The target is a GATA-type domain-containing protein from Morchella.

Target sequence, possibly a single domain: MASADSSRVNDHVSSGSSSGQGAAPPALFEVVKVYPSRGPMTQYRLASATTFTCSRCQRQKTAKLVATRNGQWDALLCNGCYGFIISRE

Starting nanobody, numbered sequentially along the chain: QVQLVESGGGLVQAGGSLRLSCGASGTVSSIGVMGWYRQASGKQRELVASIFSGEPPVYADSVKGRFTISRDNAKNTVYLQMNSLKPEDTAVYYCKAIFFDDDDLEEYWGQGTQVTVSS

The structures and binding effects below, however plausible, are computed rather than measured.

Step 1 makes the mutant p.Val33Phe (CDR1) plus p.Glu107Asp (CDR3), and predicted binding is diminished. One adds an aromatic ring and the other shortens an acid. Neither this variant nor the starting nanobody docks reliably, so contacts cannot explain the loss. The start remains the incumbent, the best design so far, on which the next step builds.

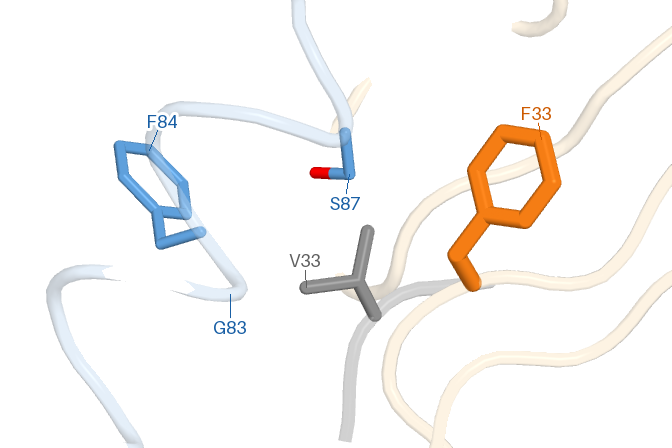
The p.Val33Phe site, with the old side chain gray, the new one orange, and target Gly83, Phe84 and Ser87 blue. These views use one predicted model apiece and draw its polar contacts as dashes; only those that persist from model to model count as bonds in the text.

In step 2, p.Phe52Thr in CDR2 with p.Asp101His in CDR3 is predicted to disfavor binding. The binder gives up a hydrophobic ring and a negative charge without finding a definite position on the target.

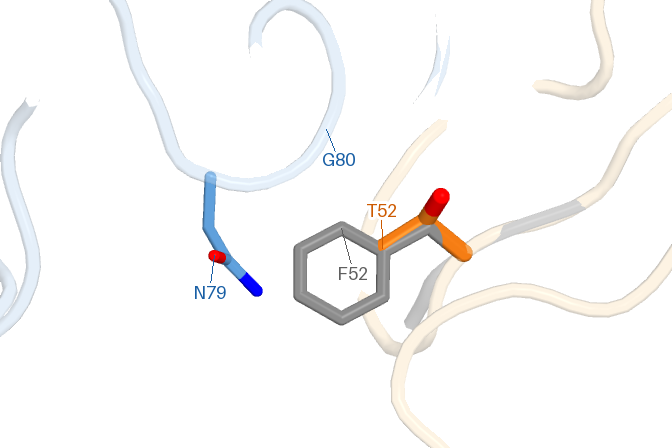
The p.Phe52Thr site near target Asn79 and Gly80, with the old binder laid onto the new pose.

Step 3 swaps in p.Phe100Tyr and p.Asp101Glu, which is expected to leave a weaker binder. These CDR3 changes are conservative, adding a hydroxyl and a methylene, and the docking stays uncertain.

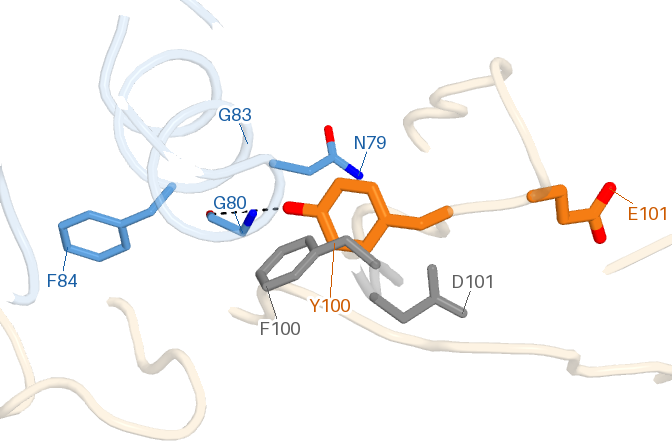
Substitutions p.Phe100Tyr and p.Asp101Glu with target Asn79, Gly80, Gly83 and Phe84.

In step 4, p.Val58Pro (CDR2) with p.Asp101Gly is predicted to reduce affinity relative to the incumbent. Proline restricts the backbone while glycine loosens it, but there is no trustworthy complex to show whether either effect matters.

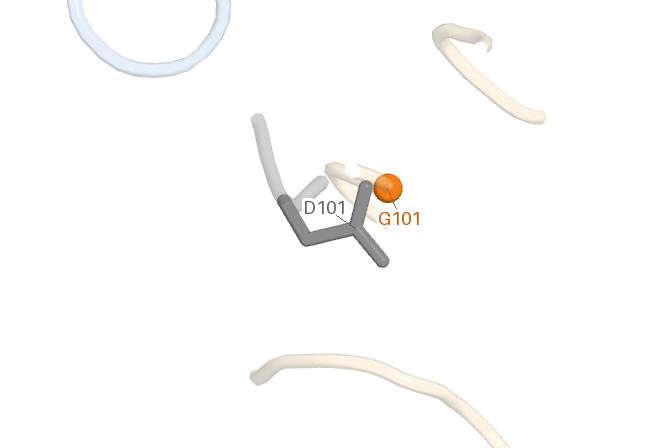
The p.Asp101Gly site, with no target residue near enough to draw.

Here's the takeaway for step 5, p.Ser50Gly (CDR2) with p.Leu105Gln (CDR3): modelled binding deteriorates. A hydroxyl disappears and a hydrophobic side chain turns polar, with the binding mode still unresolved.

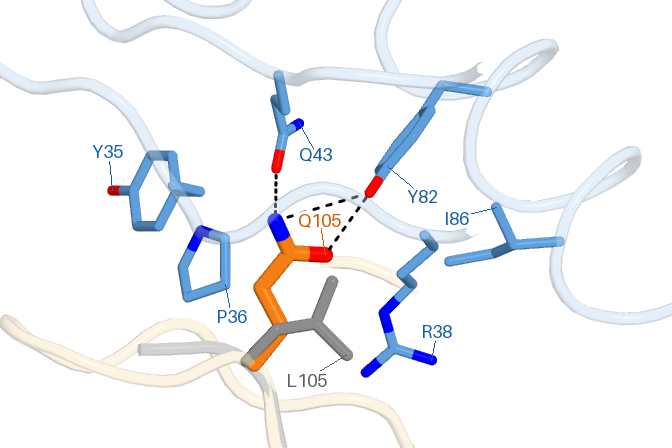
The p.Leu105Gln site near target Gln43, Tyr82 and Ile86, with the old binder laid onto the new pose.

Step 6 gives the mutant p.Asp102Leu plus p.Leu105Glu, and computed binding is diminished. An acid and a leucine effectively trade places in CDR3, and again no dependable interface emerges. The start is still the incumbent.

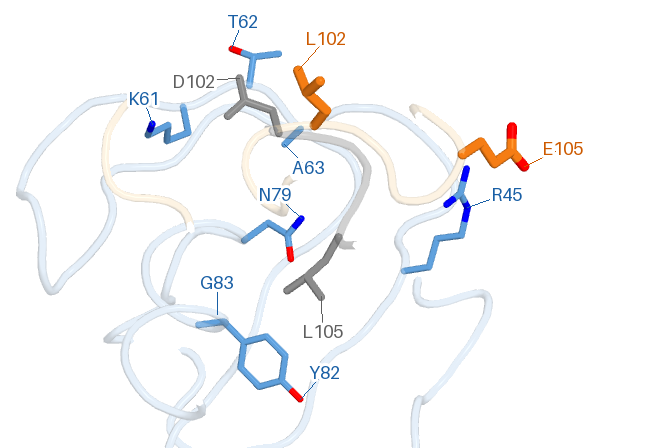
Substitutions p.Asp102Leu and p.Leu105Glu with target Arg45, Thr62, Ala63, Asn79 and Tyr82.

In step 7, p.Phe100Tyr with p.Leu105Phe in CDR3 is predicted to favor binding strongly. The previously unplaced nanobody now settles against a target helix. Its Tyr100 rests on target Asn79 and Gly80, while its Phe105 nestles among target Gln43, Asn79, Tyr82, Gly83 and Ile86. Glycines leave the helix surface exposed, which plausibly suits flat rings. The substitutions arrive together, so they share the credit, and this variant becomes the incumbent.

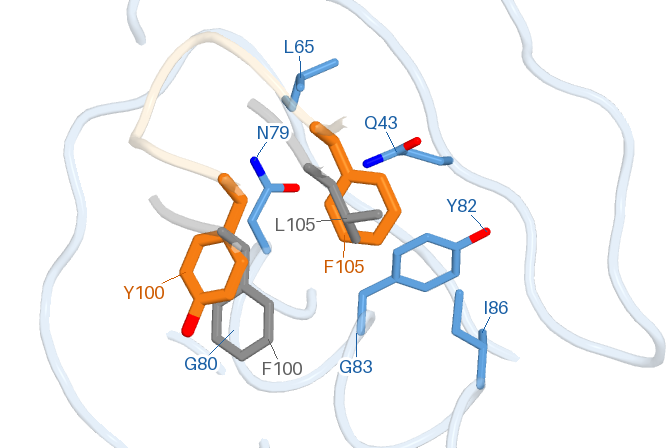
Substitutions p.Leu105Phe and p.Phe100Tyr with target Gln43, Asn79, Gly80, Tyr82, Gly83 and Ile86.

Swapping in p.Val58Asp and p.Glu107Trp at step 8 is expected to leave a far weaker binder. In the incumbent, Val58 lies against target Arg88 and Glu107 forms a salt bridge with target Arg38. The variant no longer docks convincingly. Tryptophan cannot keep that bridge, and aspartate may be a poor replacement for valine's nonpolar surface.

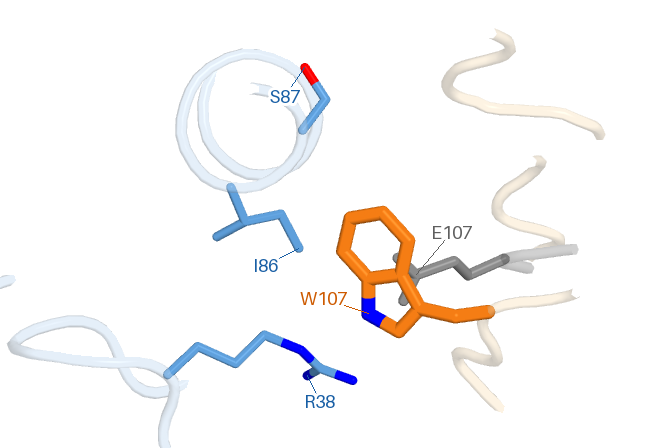
The p.Glu107Trp site with target Arg38, Ile86 and Ser87.

In step 9, p.Glu55Val with p.Val58Ile in CDR2 is predicted to reduce affinity sharply. Binder Glu55 ordinarily pairs with target Arg56 and leans on target Phe84, but the variant has no reliable placement. Losing that charge seems a likelier cause than adding one carbon beside target Arg88, though the two are not separated.

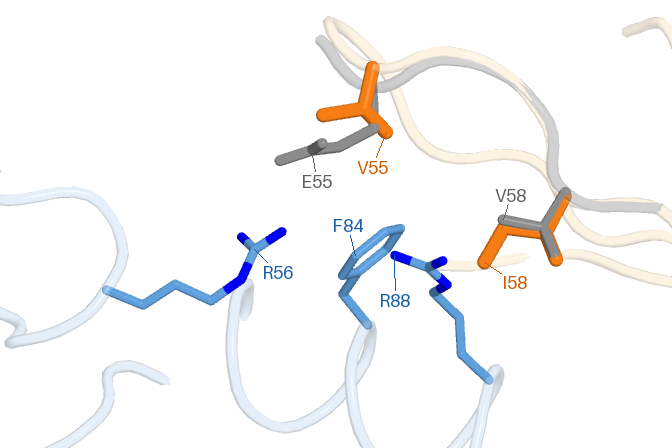
Substitutions p.Glu55Val and p.Val58Ile laid onto the earlier pose, with target Arg56, Phe84 and Arg88.

The takeaway for step 10, p.Asp103Ala with p.Asp104Leu in CDR3, is that modelled binding deteriorates badly. The incumbent's Asp103 touches target Lys64 and hydrogen-bonds to its backbone, and Asp104 forms a salt bridge with target Arg45. Their own backbones bond to target Arg45 and Asn79, respectively. Nonpolar replacements cannot supply the carboxylate interactions, which may be why the defined pose is lost.

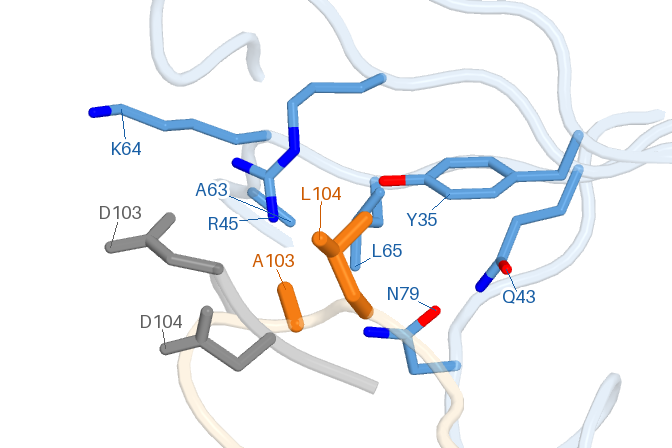
Substitutions p.Asp103Ala and p.Asp104Leu laid onto the earlier pose, with target Arg45, Lys64 and Asn79.

Step 11 makes the mutant p.Val33Ala plus p.Phe105Trp, and predicted binding is greatly diminished. Binder Val33 touches target Gly83 in the incumbent, as does Phe105, whereas the variant cannot be placed with confidence. Tryptophan may be too large for the phenylalanine's niche, or alanine too short to reach the helix.

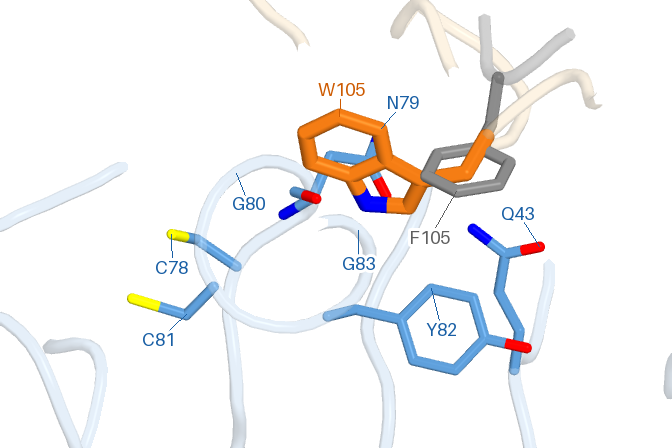
The p.Phe105Trp variant laid onto the earlier pose, with target Gln43, Asn79, Tyr82 and Gly83.

In step 12, p.Phe52Met with p.Val58Phe within CDR2 is predicted to favor binding. The partners stay the same: Met52 covers target Gly80 and Phe84, and Phe58 meets target Arg88. Flexible methionine may fit the helix better, and a ring offers arginine a broader face than valine does. Although binder Val33 loses touch with target Gly83, this design replaces the step 7 incumbent.

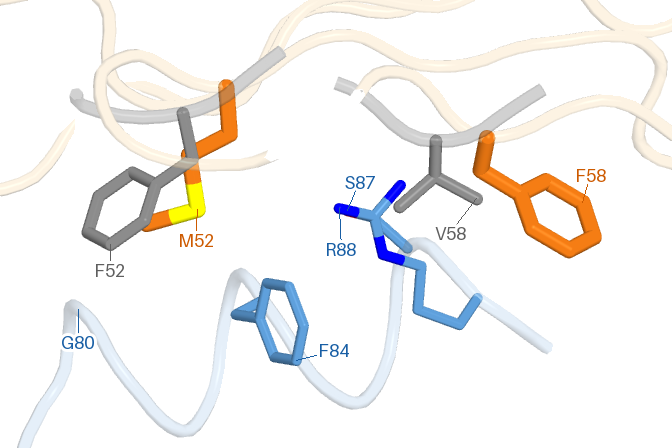
Substitutions p.Phe52Met and p.Val58Phe with target Gly80, Phe84, Ser87 and Arg88.

Step 13 swaps in p.Phe58Val and p.Phe105Leu, which is expected to leave a much weaker binder. Valine only grazes target Arg88, and leucine keeps target Asn79 and Tyr82 but loses Gln43, Gly83 and Ile86. Binder Tyr37 replaces Ser50 in bonding to the backbone of target Ser87, which binder Val33 and Ile98 now also touch. Those gains apparently cannot make up for the two rings.

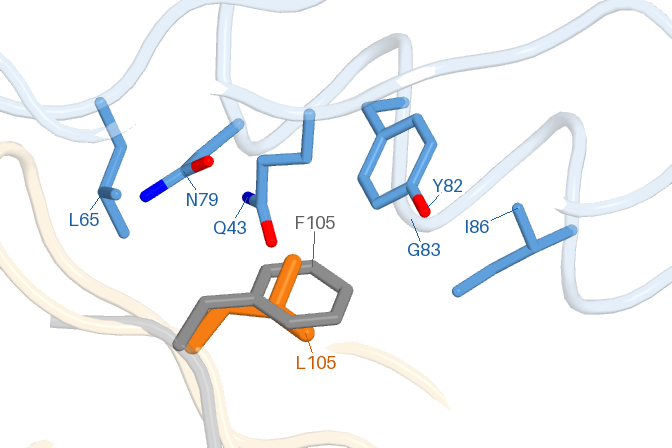
The p.Phe105Leu site with target Gln43, Asn79, Tyr82, Gly83 and Ile86.

In step 14, p.Asp103Phe with p.Phe105Leu is predicted to reduce affinity relative to the incumbent. Leu105 again reaches only target Asn79 and Tyr82, and contacts around target Ser87 shift again. Phe103 still touches target Lys64 but loses the hydrogen bond to its backbone. Either loss could contribute, though the parallel with step 13 casts suspicion on leucine.

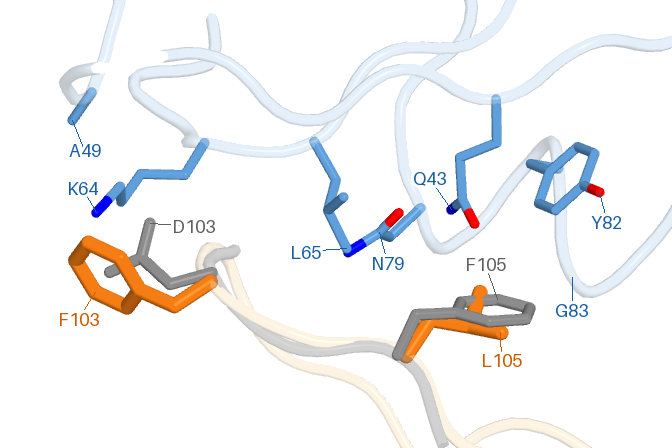
Substitutions p.Phe105Leu and p.Asp103Phe with target Gln43, Lys64, Asn79 and Tyr82.

Here's the takeaway for step 15, p.Asp102Lys with p.Phe105Tyr: computed binding deteriorates severely. The incumbent's Asp102 sits against target Ala63 and pairs backbone to backbone with target Lys64, while the variant lacks a settled pose. Lysine may be repelled by this basic neighborhood, and tyrosine's hydroxyl may not fit where phenylalanine does.

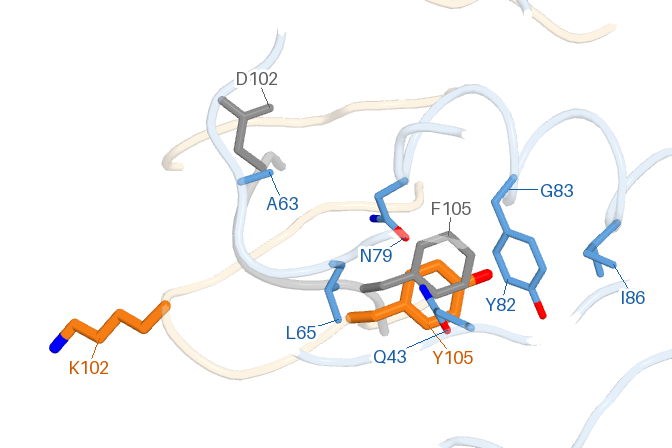
Substitutions p.Phe105Tyr and p.Asp102Lys with target Gln43, Ala63, Asn79, Tyr82 and Ile86.

Step 16 gives the mutant p.Phe58Ile plus p.Tyr100Phe, and modelled binding is diminished. Local packing does not explain it, since Ile58 keeps target Arg88 and adds Phe84, and Phe100 keeps target Asn79 and Gly80. The cost may lie elsewhere: binder Ser50 loses its hydrogen bond to target Ser87, and binder Asp104 its salt bridge to target Arg45.

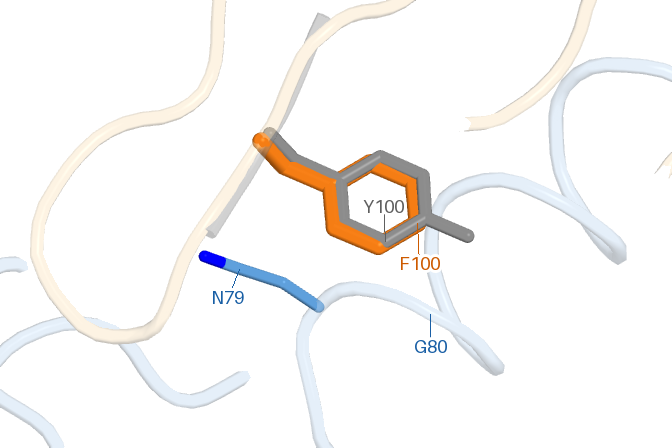
The p.Tyr100Phe site with target Asn79 and Gly80.

In step 17, p.Asp103Phe with p.Glu106Arg within CDR3 is predicted to favor binding. Phe103 gives up aspartate's hydrogen bond to target Lys64 but still lies against that residue and keeps its backbone bond to target Arg45. Binder Asp102 gains contact with target Thr62, perhaps through a small loop adjustment. Neither glutamate nor arginine at 106 touches the target steadily, so the contacts explain little of the gain. Both substitutions enter the new incumbent.

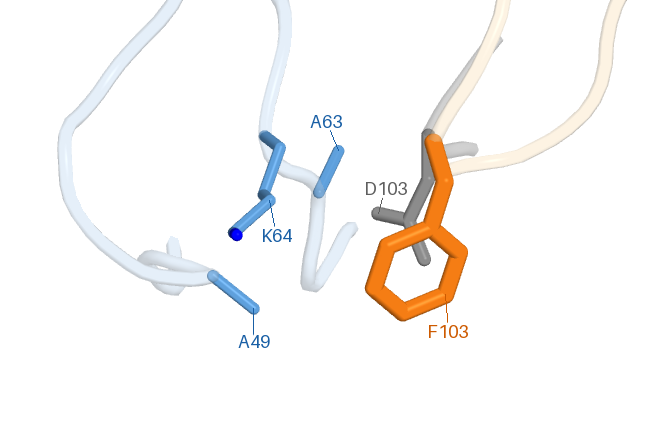
The p.Asp103Phe site with target Ala49, Ala63 and Lys64.

Swapping in p.Phe58Glu and p.Asp102Ser at step 18 is expected to leave a far weaker binder. The new contacts look attractive: Glu58 adds a salt bridge to target Arg88 and reaches Phe84, while Ser102 trades packing against target Thr62 for a bond to its backbone. However, binder Ser50, Pro56 and Asp104 lose hydrogen bonds to target Ser87, Arg88 and Asn79, respectively. These losses may outweigh the gains, even with new contacts from binder Tyr37 and Ile98, and the incumbent stays.

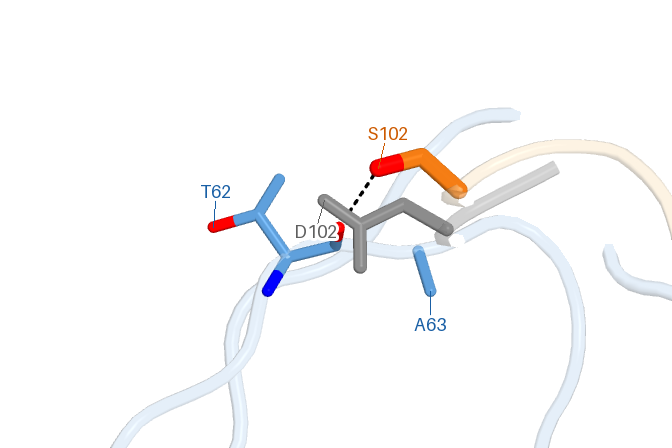
The p.Asp102Ser site with target Thr62 and Ala63.

The best design overall comes from step 17 and is predicted to bind far better than the start. It carries p.Phe52Met, p.Val58Phe, p.Phe100Tyr, p.Asp103Phe, p.Leu105Phe and p.Glu106Arg.

Final sequence: QVQLVESGGGLVQAGGSLRLSCGASGTVSSIGVMGWYRQASGKQRELVASIMSGEPPFYADSVKGRFTISRDNAKNTVYLQMNSLKPEDTAVYYCKAIFYDDFDFREYWGQGTQVTVSS

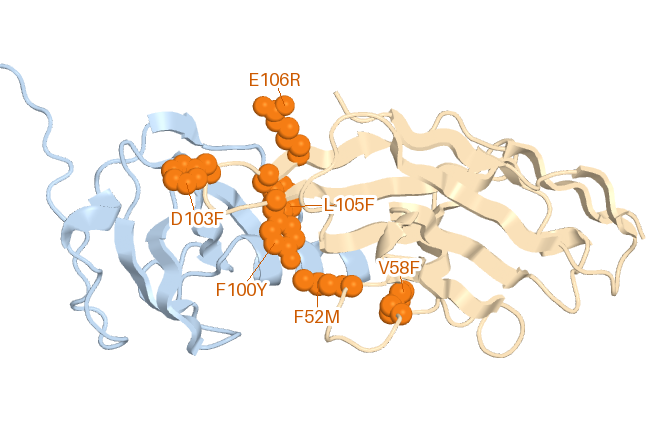
The final complex, with the target pale blue, the binder pale orange, and side chains that differ from the start as orange spheres.

For this target, the predictions favor a binder that covers the helical surface from Asn79 to Arg88 with aromatic and hydrophobic side chains. On the binder, that means phenylalanine at 105, tyrosine at 100, methionine at 52 and phenylalanine at 58. Around that core they favor acids, with binder Glu55, Asp104 and Glu107 facing target Arg56, Arg45 and Arg38, and binder Asp102 beside target Thr62 to Lys64. Binder position 103 accepts phenylalanine, at least alongside Arg106.

The predictions argue against removing those four acids, replacing Phe105 with leucine, tyrosine or tryptophan, or giving up the ring at 58, although each warning rests on paired substitutions. They also favor preserving the hydrogen bonds from binder Ser50, Pro56 and Asp104 over gaining a new salt bridge at their expense.